# Side-chain swaps in a minibinder for PaaI

The target is hydroxyphenylacetyl-CoA thioesterase PaaI.

Target sequence: MGPAETAIGIEELHVGEGTARLAMTITETMLNVHGTGHGGYVFLLADSAFAIACNSPGSVTVAASAEIDFIAAVRLGDELVAEAVERVTFGRSGIYDITVTRGDEVVAEFRGRSRTIR

Starting binder: GDDDDPDNWTLEEFRRRWKEPGAVTIEVEFLDPDASPATGGYRLRVTPKVPYNGNDPLMQKIMLEALRRALS

This is the structural model for those sequences.
Amino acid sequence: MGPAETAIGIEELHVGEGTARLAMTITETMLNVHGTGHGGYVFLLADSAFAIACNSPGSVTVAASAEIDFIAAVRLGDELVAEAVERVTFGRSGIYDITVTRGDEVVAEFRGRSRTIR
Amino acid sequence: GDDDDPDNWTLEEFRRRWKEPGAVTIEVEFLDPDASPATGGYRLRVTPKVPYNGNDPLMQKIMLEALRRALS
Repeated sequence: MGPAETAIGIEELHVGEGTARLAMTITETMLNVHGTGHGGYVFLLADSAFAIACNSPGSVTVAASAEIDFIAAVRLGDELVAEAVERVTFGRSGIYDITVTRGDEVVAEFRGRSRTIR
Repeated sequence: GDDDDPDNWTLEEFRRRWKEPGAVTIEVEFLDPDASPATGGYRLRVTPKVPYNGNDPLMQKIMLEALRRALS
């Protein structure tokens, strides 16, 4: 995890083969003009889980693209969990799904497309 | 070649290209007629010009700034 993630309080809960589970609490500095959690921070959380999961085999792996659906707004004090799972790898490519939850509720779904570098 | 293969790039080459304007394209799509930042129901498609290393602090900073602008 990089300095930006550490500074905003992203915590590693679990790292496995092609998997990762991270947590983050929405703080006052993360709010948008509407008073809800800014989607950029939800993206960063999901992307951090994606990066850990796709790099877990050890080969240097980066994101070719990503897509995130913001399903529900998040609010100050929400405790978010991102769980990444590898769906498939093929050649130097991989597809990973990341679900971001608040308790039992899904607040975002993220799909990362990875590329392993030779 | 001018279409350099990212597989052969050093970290410095990745970072240099990420400093260039237009390093990432962020497209916003509303999935729901009532979608808003206050309610959800929207999608971002994030397409880096050069593959994004989520472990690189410079690229993370640039990505976050782009996301803030796109979702402001």

Every structure here is modelled, and every binding outcome is predicted from the modelled interface rather than measured.

## Mutant 1

Q: What do Leu44Ile and Tyr52Ile do to the starting binder?

A: Predicted affinity decreases sharply, so the start remains the working design. Leu44 lay against target Ile68 and Phe70, and Tyr52 against target Asp47 and Ala63. The mutant cannot be placed reliably, leaving no contacts to explain the loss.

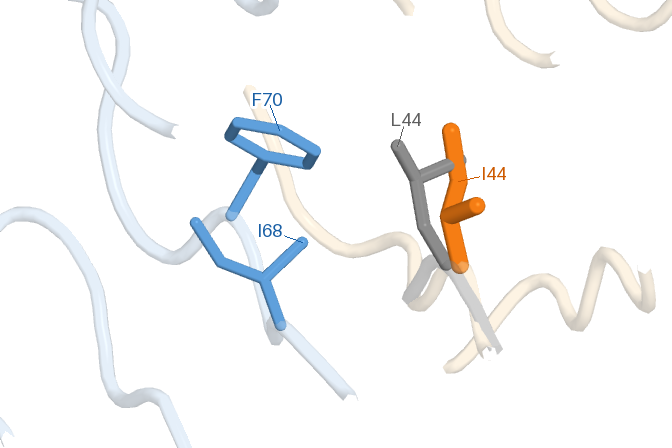
Leu44Ile beside target Ile68 and Phe70, with the old side chain gray, the new one orange and target residues blue. Dashes in these pictures mark polar contacts in a single prediction; a bond that most other predictions lack is treated as absent in the text.

## Mutant 2

Q: How do Asp7Gln, Pro37Asn and Leu64Tyr fare?

A: They are predicted to diminish binding. Neutral Gln7 gives up salt bridges to target Arg92, Arg115 and Arg118, a plausible cost, and Asn37 loses a backbone hydrogen bond to target Thr36. Tyr64 gains a hydrogen bond to target Tyr41, but binder Arg68 loses its own.

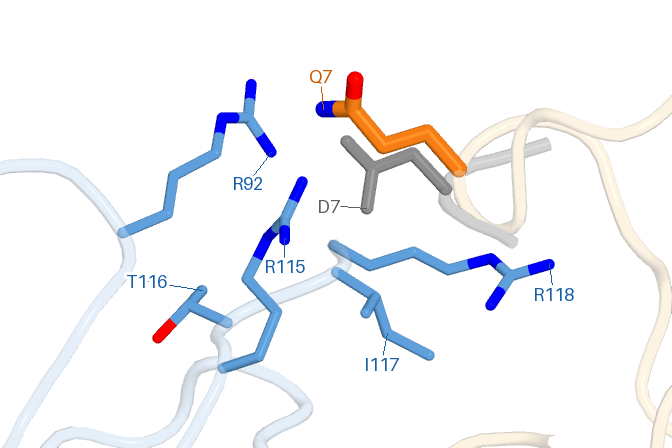
Asp7Gln near target Arg92, Arg115 and Arg118.

## Mutant 3

Q: What follows from Lys19Gln, Leu44Val and Gly54Gln?

A: Predicted affinity increases, and all three swaps enter the working design. Where glycine offered no side chain, loop residue Gln54 hydrogen-bonds to target Asp47 and rests on target Ala51 and Ala63. This probably drives the gain, since position 19 makes no lasting contact and Val44 packs less than leucine did.

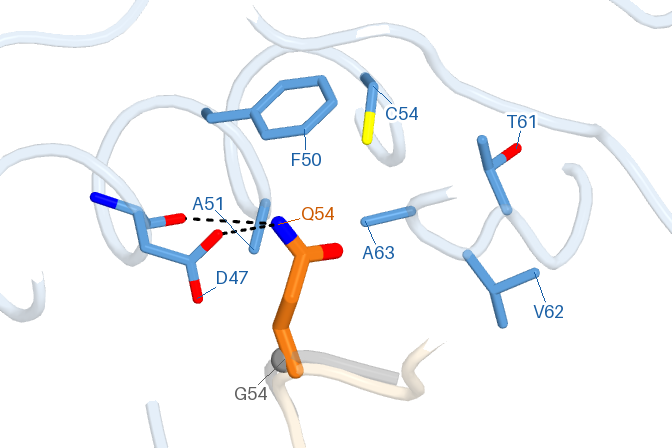
Gly54Gln with target Asp47, Ala51 and Ala63.

## Mutant 4

Q: What happens with Phe14Arg, Gly41Gln and Tyr52Phe?

A: Predicted affinity holds steady, and none is kept. Arg14 loses most of its contact with target Ile117. Gln41 and Phe52 preserve backbone hydrogen bonds to target Phe70 and Ala63 respectively, and the tyrosine hydroxyl appears dispensable.

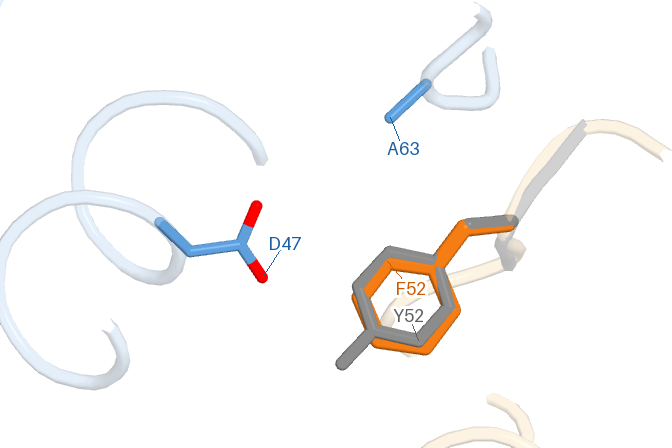
Tyr52Phe beside target Asp47 and Ala63.

## Mutant 5

Q: How does the binder respond to Leu31Arg, Tyr42Gly and Leu67Val?

A: The modelled interface deteriorates greatly. Arg31 adds a salt bridge to target Asp69, and Val67 still meets target Gly40 and Phe43. Suspicion falls on Gly42, which keeps its backbone bond to target Phe70 but has no ring to pack there and may loosen the strand.

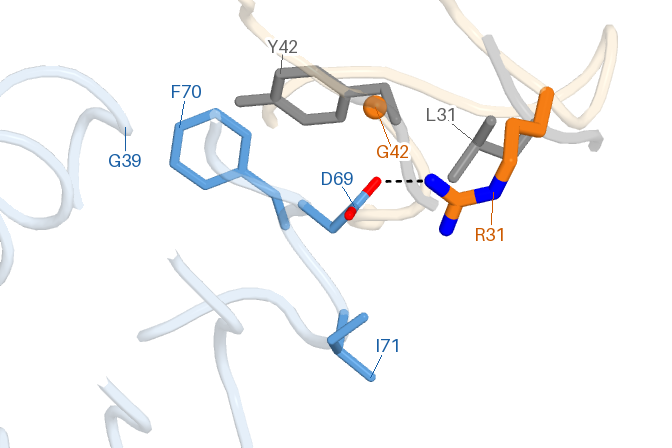
Tyr42Gly and Leu31Arg near target Asp69 and Phe70.

## Mutant 6

Q: What comes of Pro57Val, Gln60Tyr and Arg68Ser in the binder's second helix?

A: Predicted affinity decreases. Val57 still touches target Pro3, but Ser68 hardly reaches target His38. Tyr60 trades a hydrogen bond with target Glu5 for one with target Asp47, possibly crowding binder Gln54, which loses some contacts.

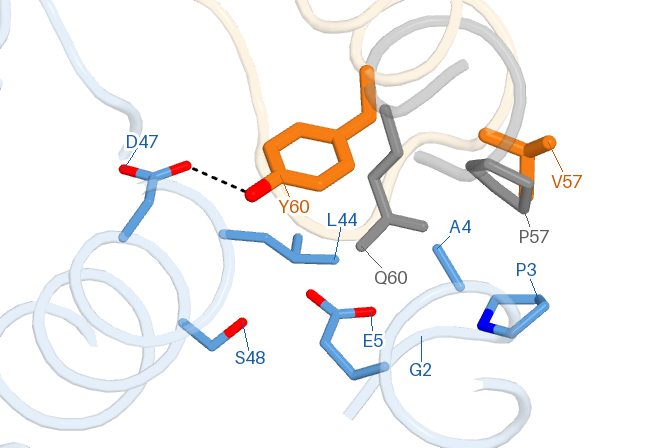
Gln60Tyr and Pro57Val among target Pro3, Glu5, Leu44 and Asp47.

## Mutant 7

Q: What does Gln54Pro do alone?

A: Predicted binding is essentially unchanged, and Gln54 stays. Proline forfeits the hydrogen bonds yet still covers target Asp47, Ala51 and Ala63. Filling this space may matter more than bonding within it.

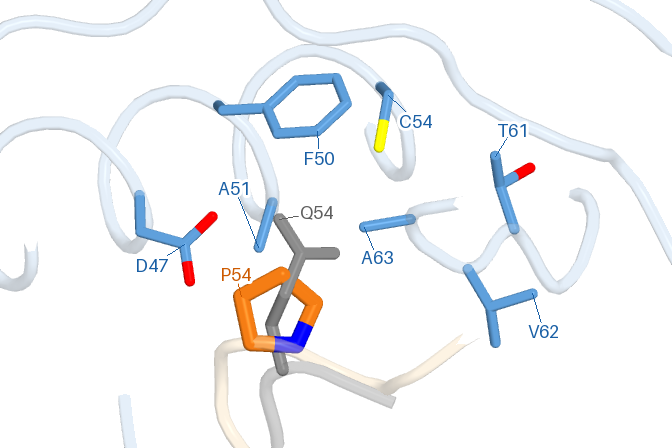
Gln54Pro with target Asp47, Ala51 and Ala63.

## Mutant 8

Q: What about Tyr52His, Gln54Asn and Leu71Tyr?

A: They are predicted to diminish binding severely. Tyr52 and Gln54 both contacted target Ala63, while Leu71 sat against target His38 and Gly39. No dependable bound arrangement emerges, so the cause is unresolved.

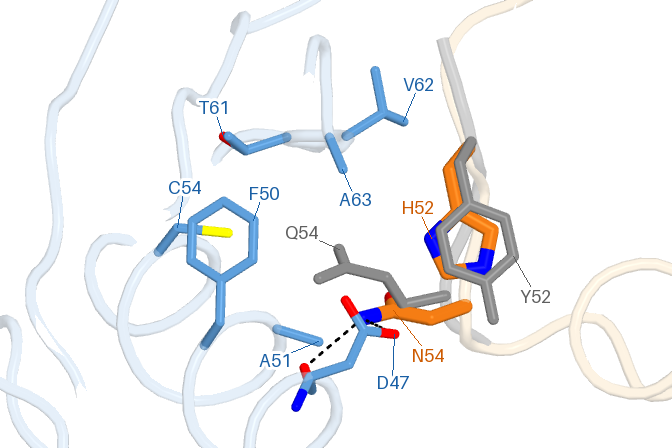
Gln54Asn and Tyr52His near target Asp47, Ala51 and Ala63.

## Mutant 9

Q: How do the strand swaps Arg43His and Pro48His fare?

A: Predicted affinity decreases steeply. His43 hydrogen-bonds to target Asp69 but lacks arginine's salt bridges to target Glu67 and Asp69, while His48 gains a backbone bond to target Ala64. Mostly neutral histidine probably suits the acidic pair poorly, though neither swap is tested alone.

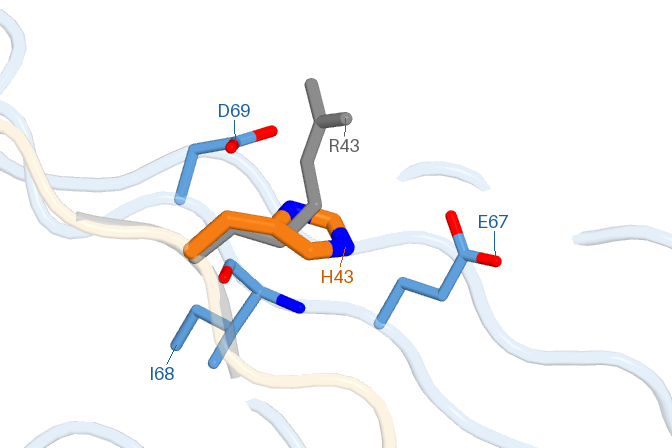
Arg43His facing target Glu67, Ile68 and Asp69.

## Mutant 10

Q: What results from Ala38Asn, Gly40Ala and Gln60Leu?

A: Predicted affinity stays level, and the working design stands. Asn38 hydrogen-bonds to target Asn32 and His34, and Ala40 settles against target Phe70, Ile71 and Ala72. Losses may offset these gains: Leu60 meets target Leu44 but drops the bond to target Glu5, and binder Gln54 sheds contacts.

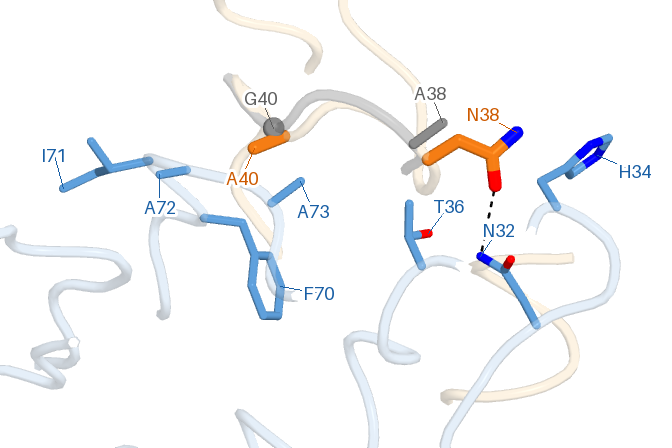
Ala38Asn and Gly40Ala near target Asn32, His34 and Phe70 through Ala73.

## Mutant 11

Q: What is the effect of Gly41Pro?

A: It is predicted to boost binding and joins the working design. Proline loses the backbone hydrogen bond to target Phe70 and only grazes the surface, while binder Ala38 gains one to target Thr36. The contacts do not readily explain the gain; the ring may hold the loop in a useful shape.

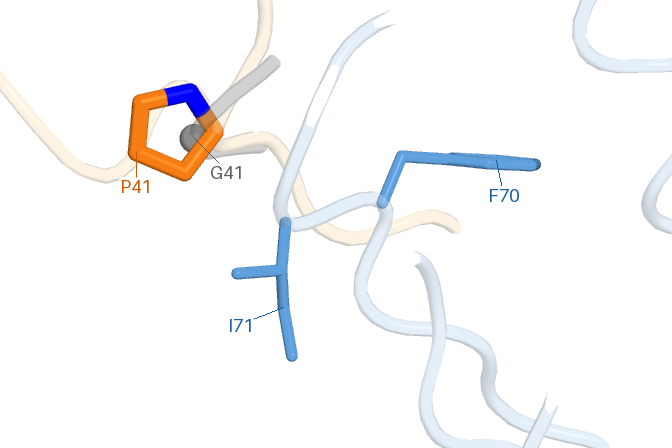
Gly41Pro beside target Phe70 and Ile71.

## Mutant 12

Q: Where do Pro41Val, Asn53Val and Pro57Val lead?

A: The modelled interface deteriorates. Val41 restores the backbone bond to target Phe70, Val53 stays on target Val62, and Val57 leaves target Pro3. Losing proline's rigidity may outweigh the recovered bond.

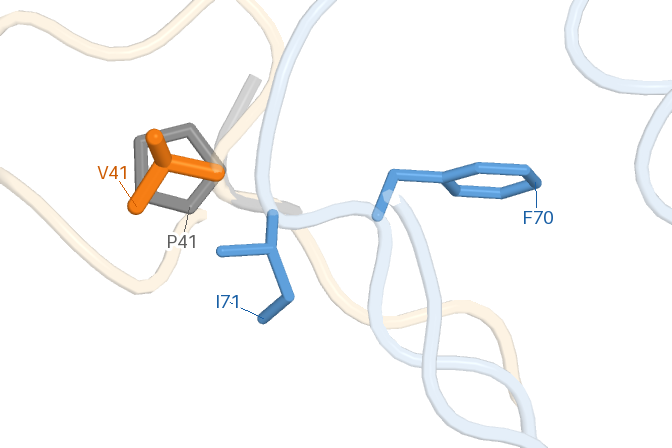
Pro41Val beside target Phe70 and Ile71.

## Mutant 13

Q: What does Arg68Leu do?

A: Predicted affinity barely moves, so Arg68 remains. Leucine loses the hydrogen bond to target Tyr41 but lies against that ring and target His38, with a backbone bond to the latter. Positive charge seems unnecessary here.

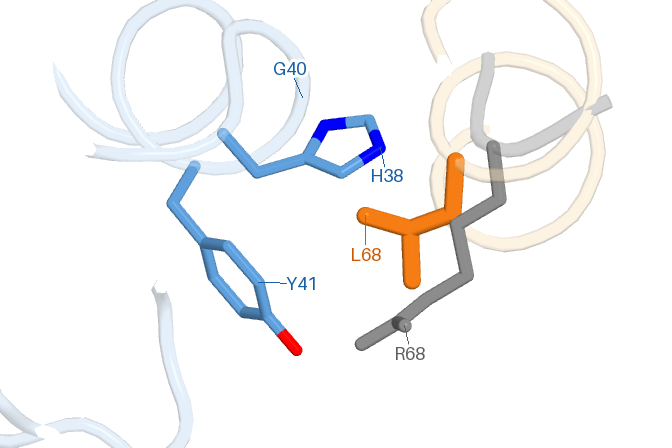
Arg68Leu with target His38, Gly40 and Tyr41.

## Mutant 14

Q: How do Trp9Tyr and Val44Leu compare with the working design?

A: Predicted binding is about the same, and neither is adopted. Either ring at position 9 merely brushes target Ile117. Leu44 adds packing against target Ile68 with no evident benefit, suggesting that valine is large enough.

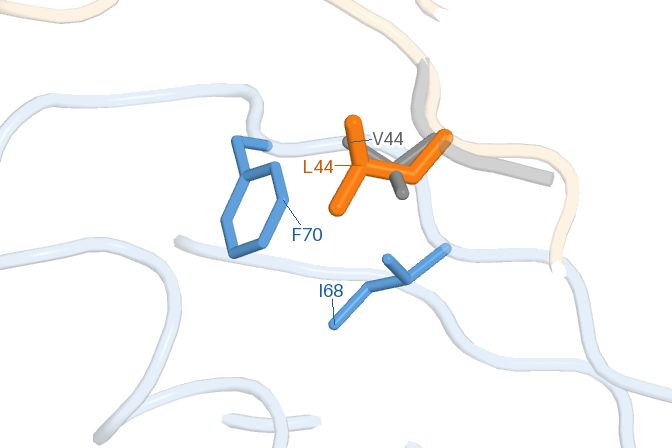
Val44Leu beside target Ile68 and Phe70.

## Mutant 15

Q: What happens with Tyr52Ile, Asn53Tyr and Asn55Thr?

A: Predicted affinity decreases. Ile52 retains the contacts with target Ala63, Tyr53 spreads from target Val62 to Val60, and Thr55 loses only marginal contacts. These changes explain little, although packing lost at binder Leu11, Pro57 and Leu64 suggests a wider shift.

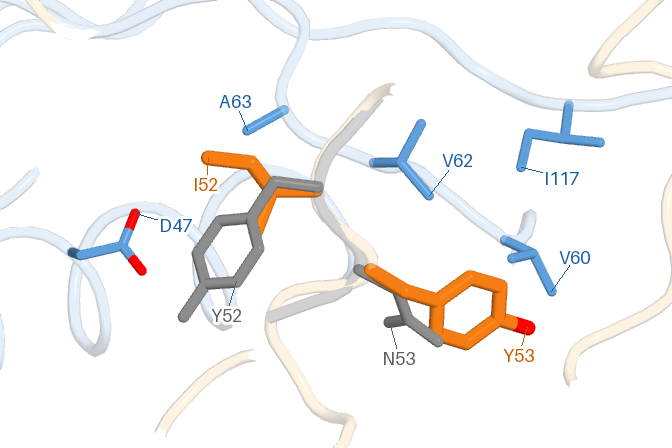
Tyr52Ile and Asn53Tyr near target Val60, Val62 and Ala63.

## Mutant 16

Q: What follows from Trp9Tyr and Gly40Pro?

A: The modelled interface improves, and both swaps carry forward. Binder Gly40 only skimmed target Phe70, whereas the nonpolar Pro40 ring nestles against target Phe70, Ile71, Ala72 and Ala73. It is the likelier contributor, because Tyr9 makes no persistent contact.

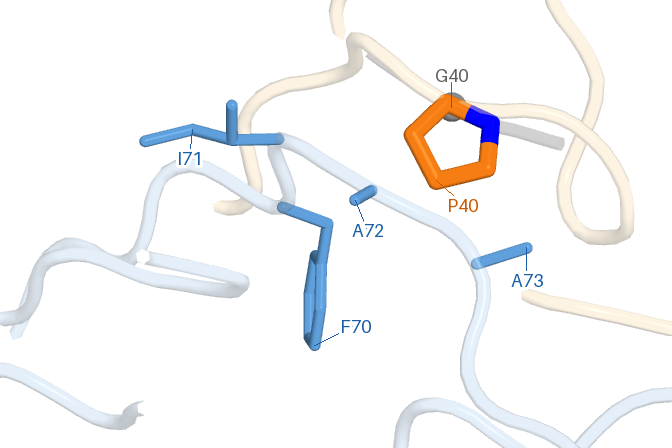
Gly40Pro with target Phe70, Ile71, Ala72 and Ala73.

## Mutant 17

Q: What comes of Pro40Gly, Gln54Gly and Arg68Leu?

A: Together they are predicted to diminish binding. The glycines surrender packing around target Phe70 and Ala51, plus hydrogen bonds to target Asp47. Leu68 loses the bond to target Tyr41 but was neutral alone, which implicates the glycines.

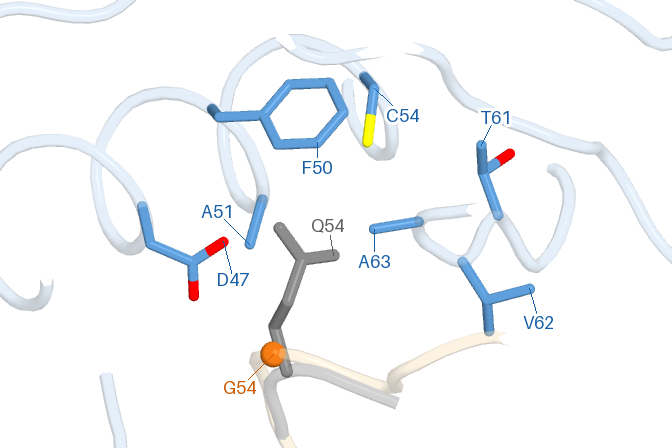
Gln54Gly with target Asp47, Ala51 and Ala63.

## Mutant 18

Q: How do Pro48Val and Asn53Gly fare?

A: Predicted affinity decreases drastically. Pro48 rested on target Ala64 and Asn53 on target Val62, but the mutant's placement is too uncertain to interpret. Both swaps add backbone freedom, which might unsettle this stretch.

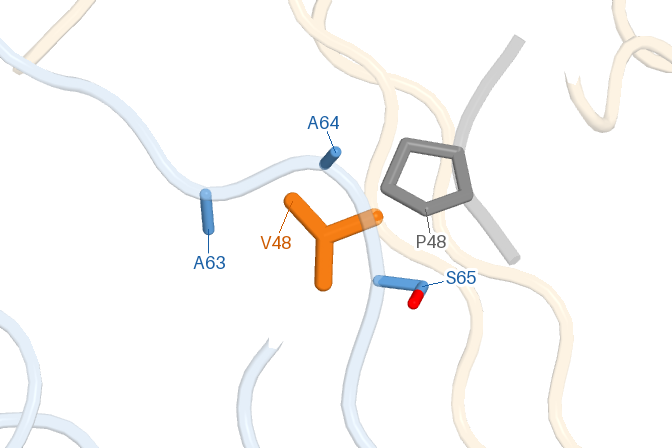
Pro48Val beside target Ala63, Ala64 and Ser65.

## Mutant 19

Q: What does Tyr42Met do alone?

A: The modelled interface deteriorates. Methionine keeps both the backbone bond and the packing with target Phe70, so the contacts leave the decline unexplained. A flat aromatic ring may fit there better than a flexible chain, consistent with the mutant containing Tyr42Gly.

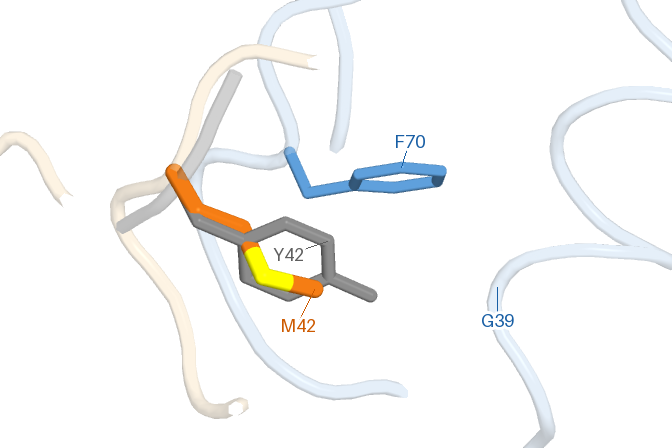
Tyr42Met near target Gly39 and Phe70.

## What PaaI wants from a binder

The best design overall is mutant 16, with predicted affinity far above the start. It carries Trp9Tyr, Lys19Gln, Gly40Pro, Gly41Pro, Leu44Val and Gly54Gln.

Final binder: GDDDDPDNYTLEEFRRRWQEPGAVTIEVEFLDPDASPATPPYRVRVTPKVPYNQNDPLMQKIMLEALRRALS

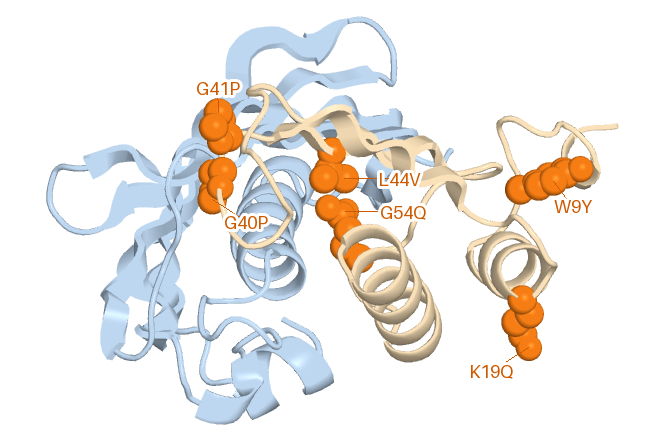
The final complex, with the target pale blue, the binder pale orange and side chains that differ from the start as orange spheres.

The predictions favor a binder that pairs with the target's strand, joining the backbones of binder positions 42, 44, 46 and 52 to target Phe70, Ile68, Ala66 and Ala63. Along this stretch they favor tyrosine at 42, arginine at 43 facing the acidic residues, valine or leucine at 44, proline at 48, and tyrosine or phenylalanine at 52.

In the binder's loops, they favor proline at 40 and 41, and glutamine or proline at 54 to fill the space beside target Asp47. Binder Met63, Leu64, Leu67 and Leu71 supply a nonpolar helix face toward target His38 through Leu44, while binder position 68 accepts arginine or leucine.

The predictions disfavor methionine at binder position 42. They also argue against glycine at 40, 42, 53 or 54 and against removing the charge at 7 or 43, though these lessons come from combined swaps and are less certain.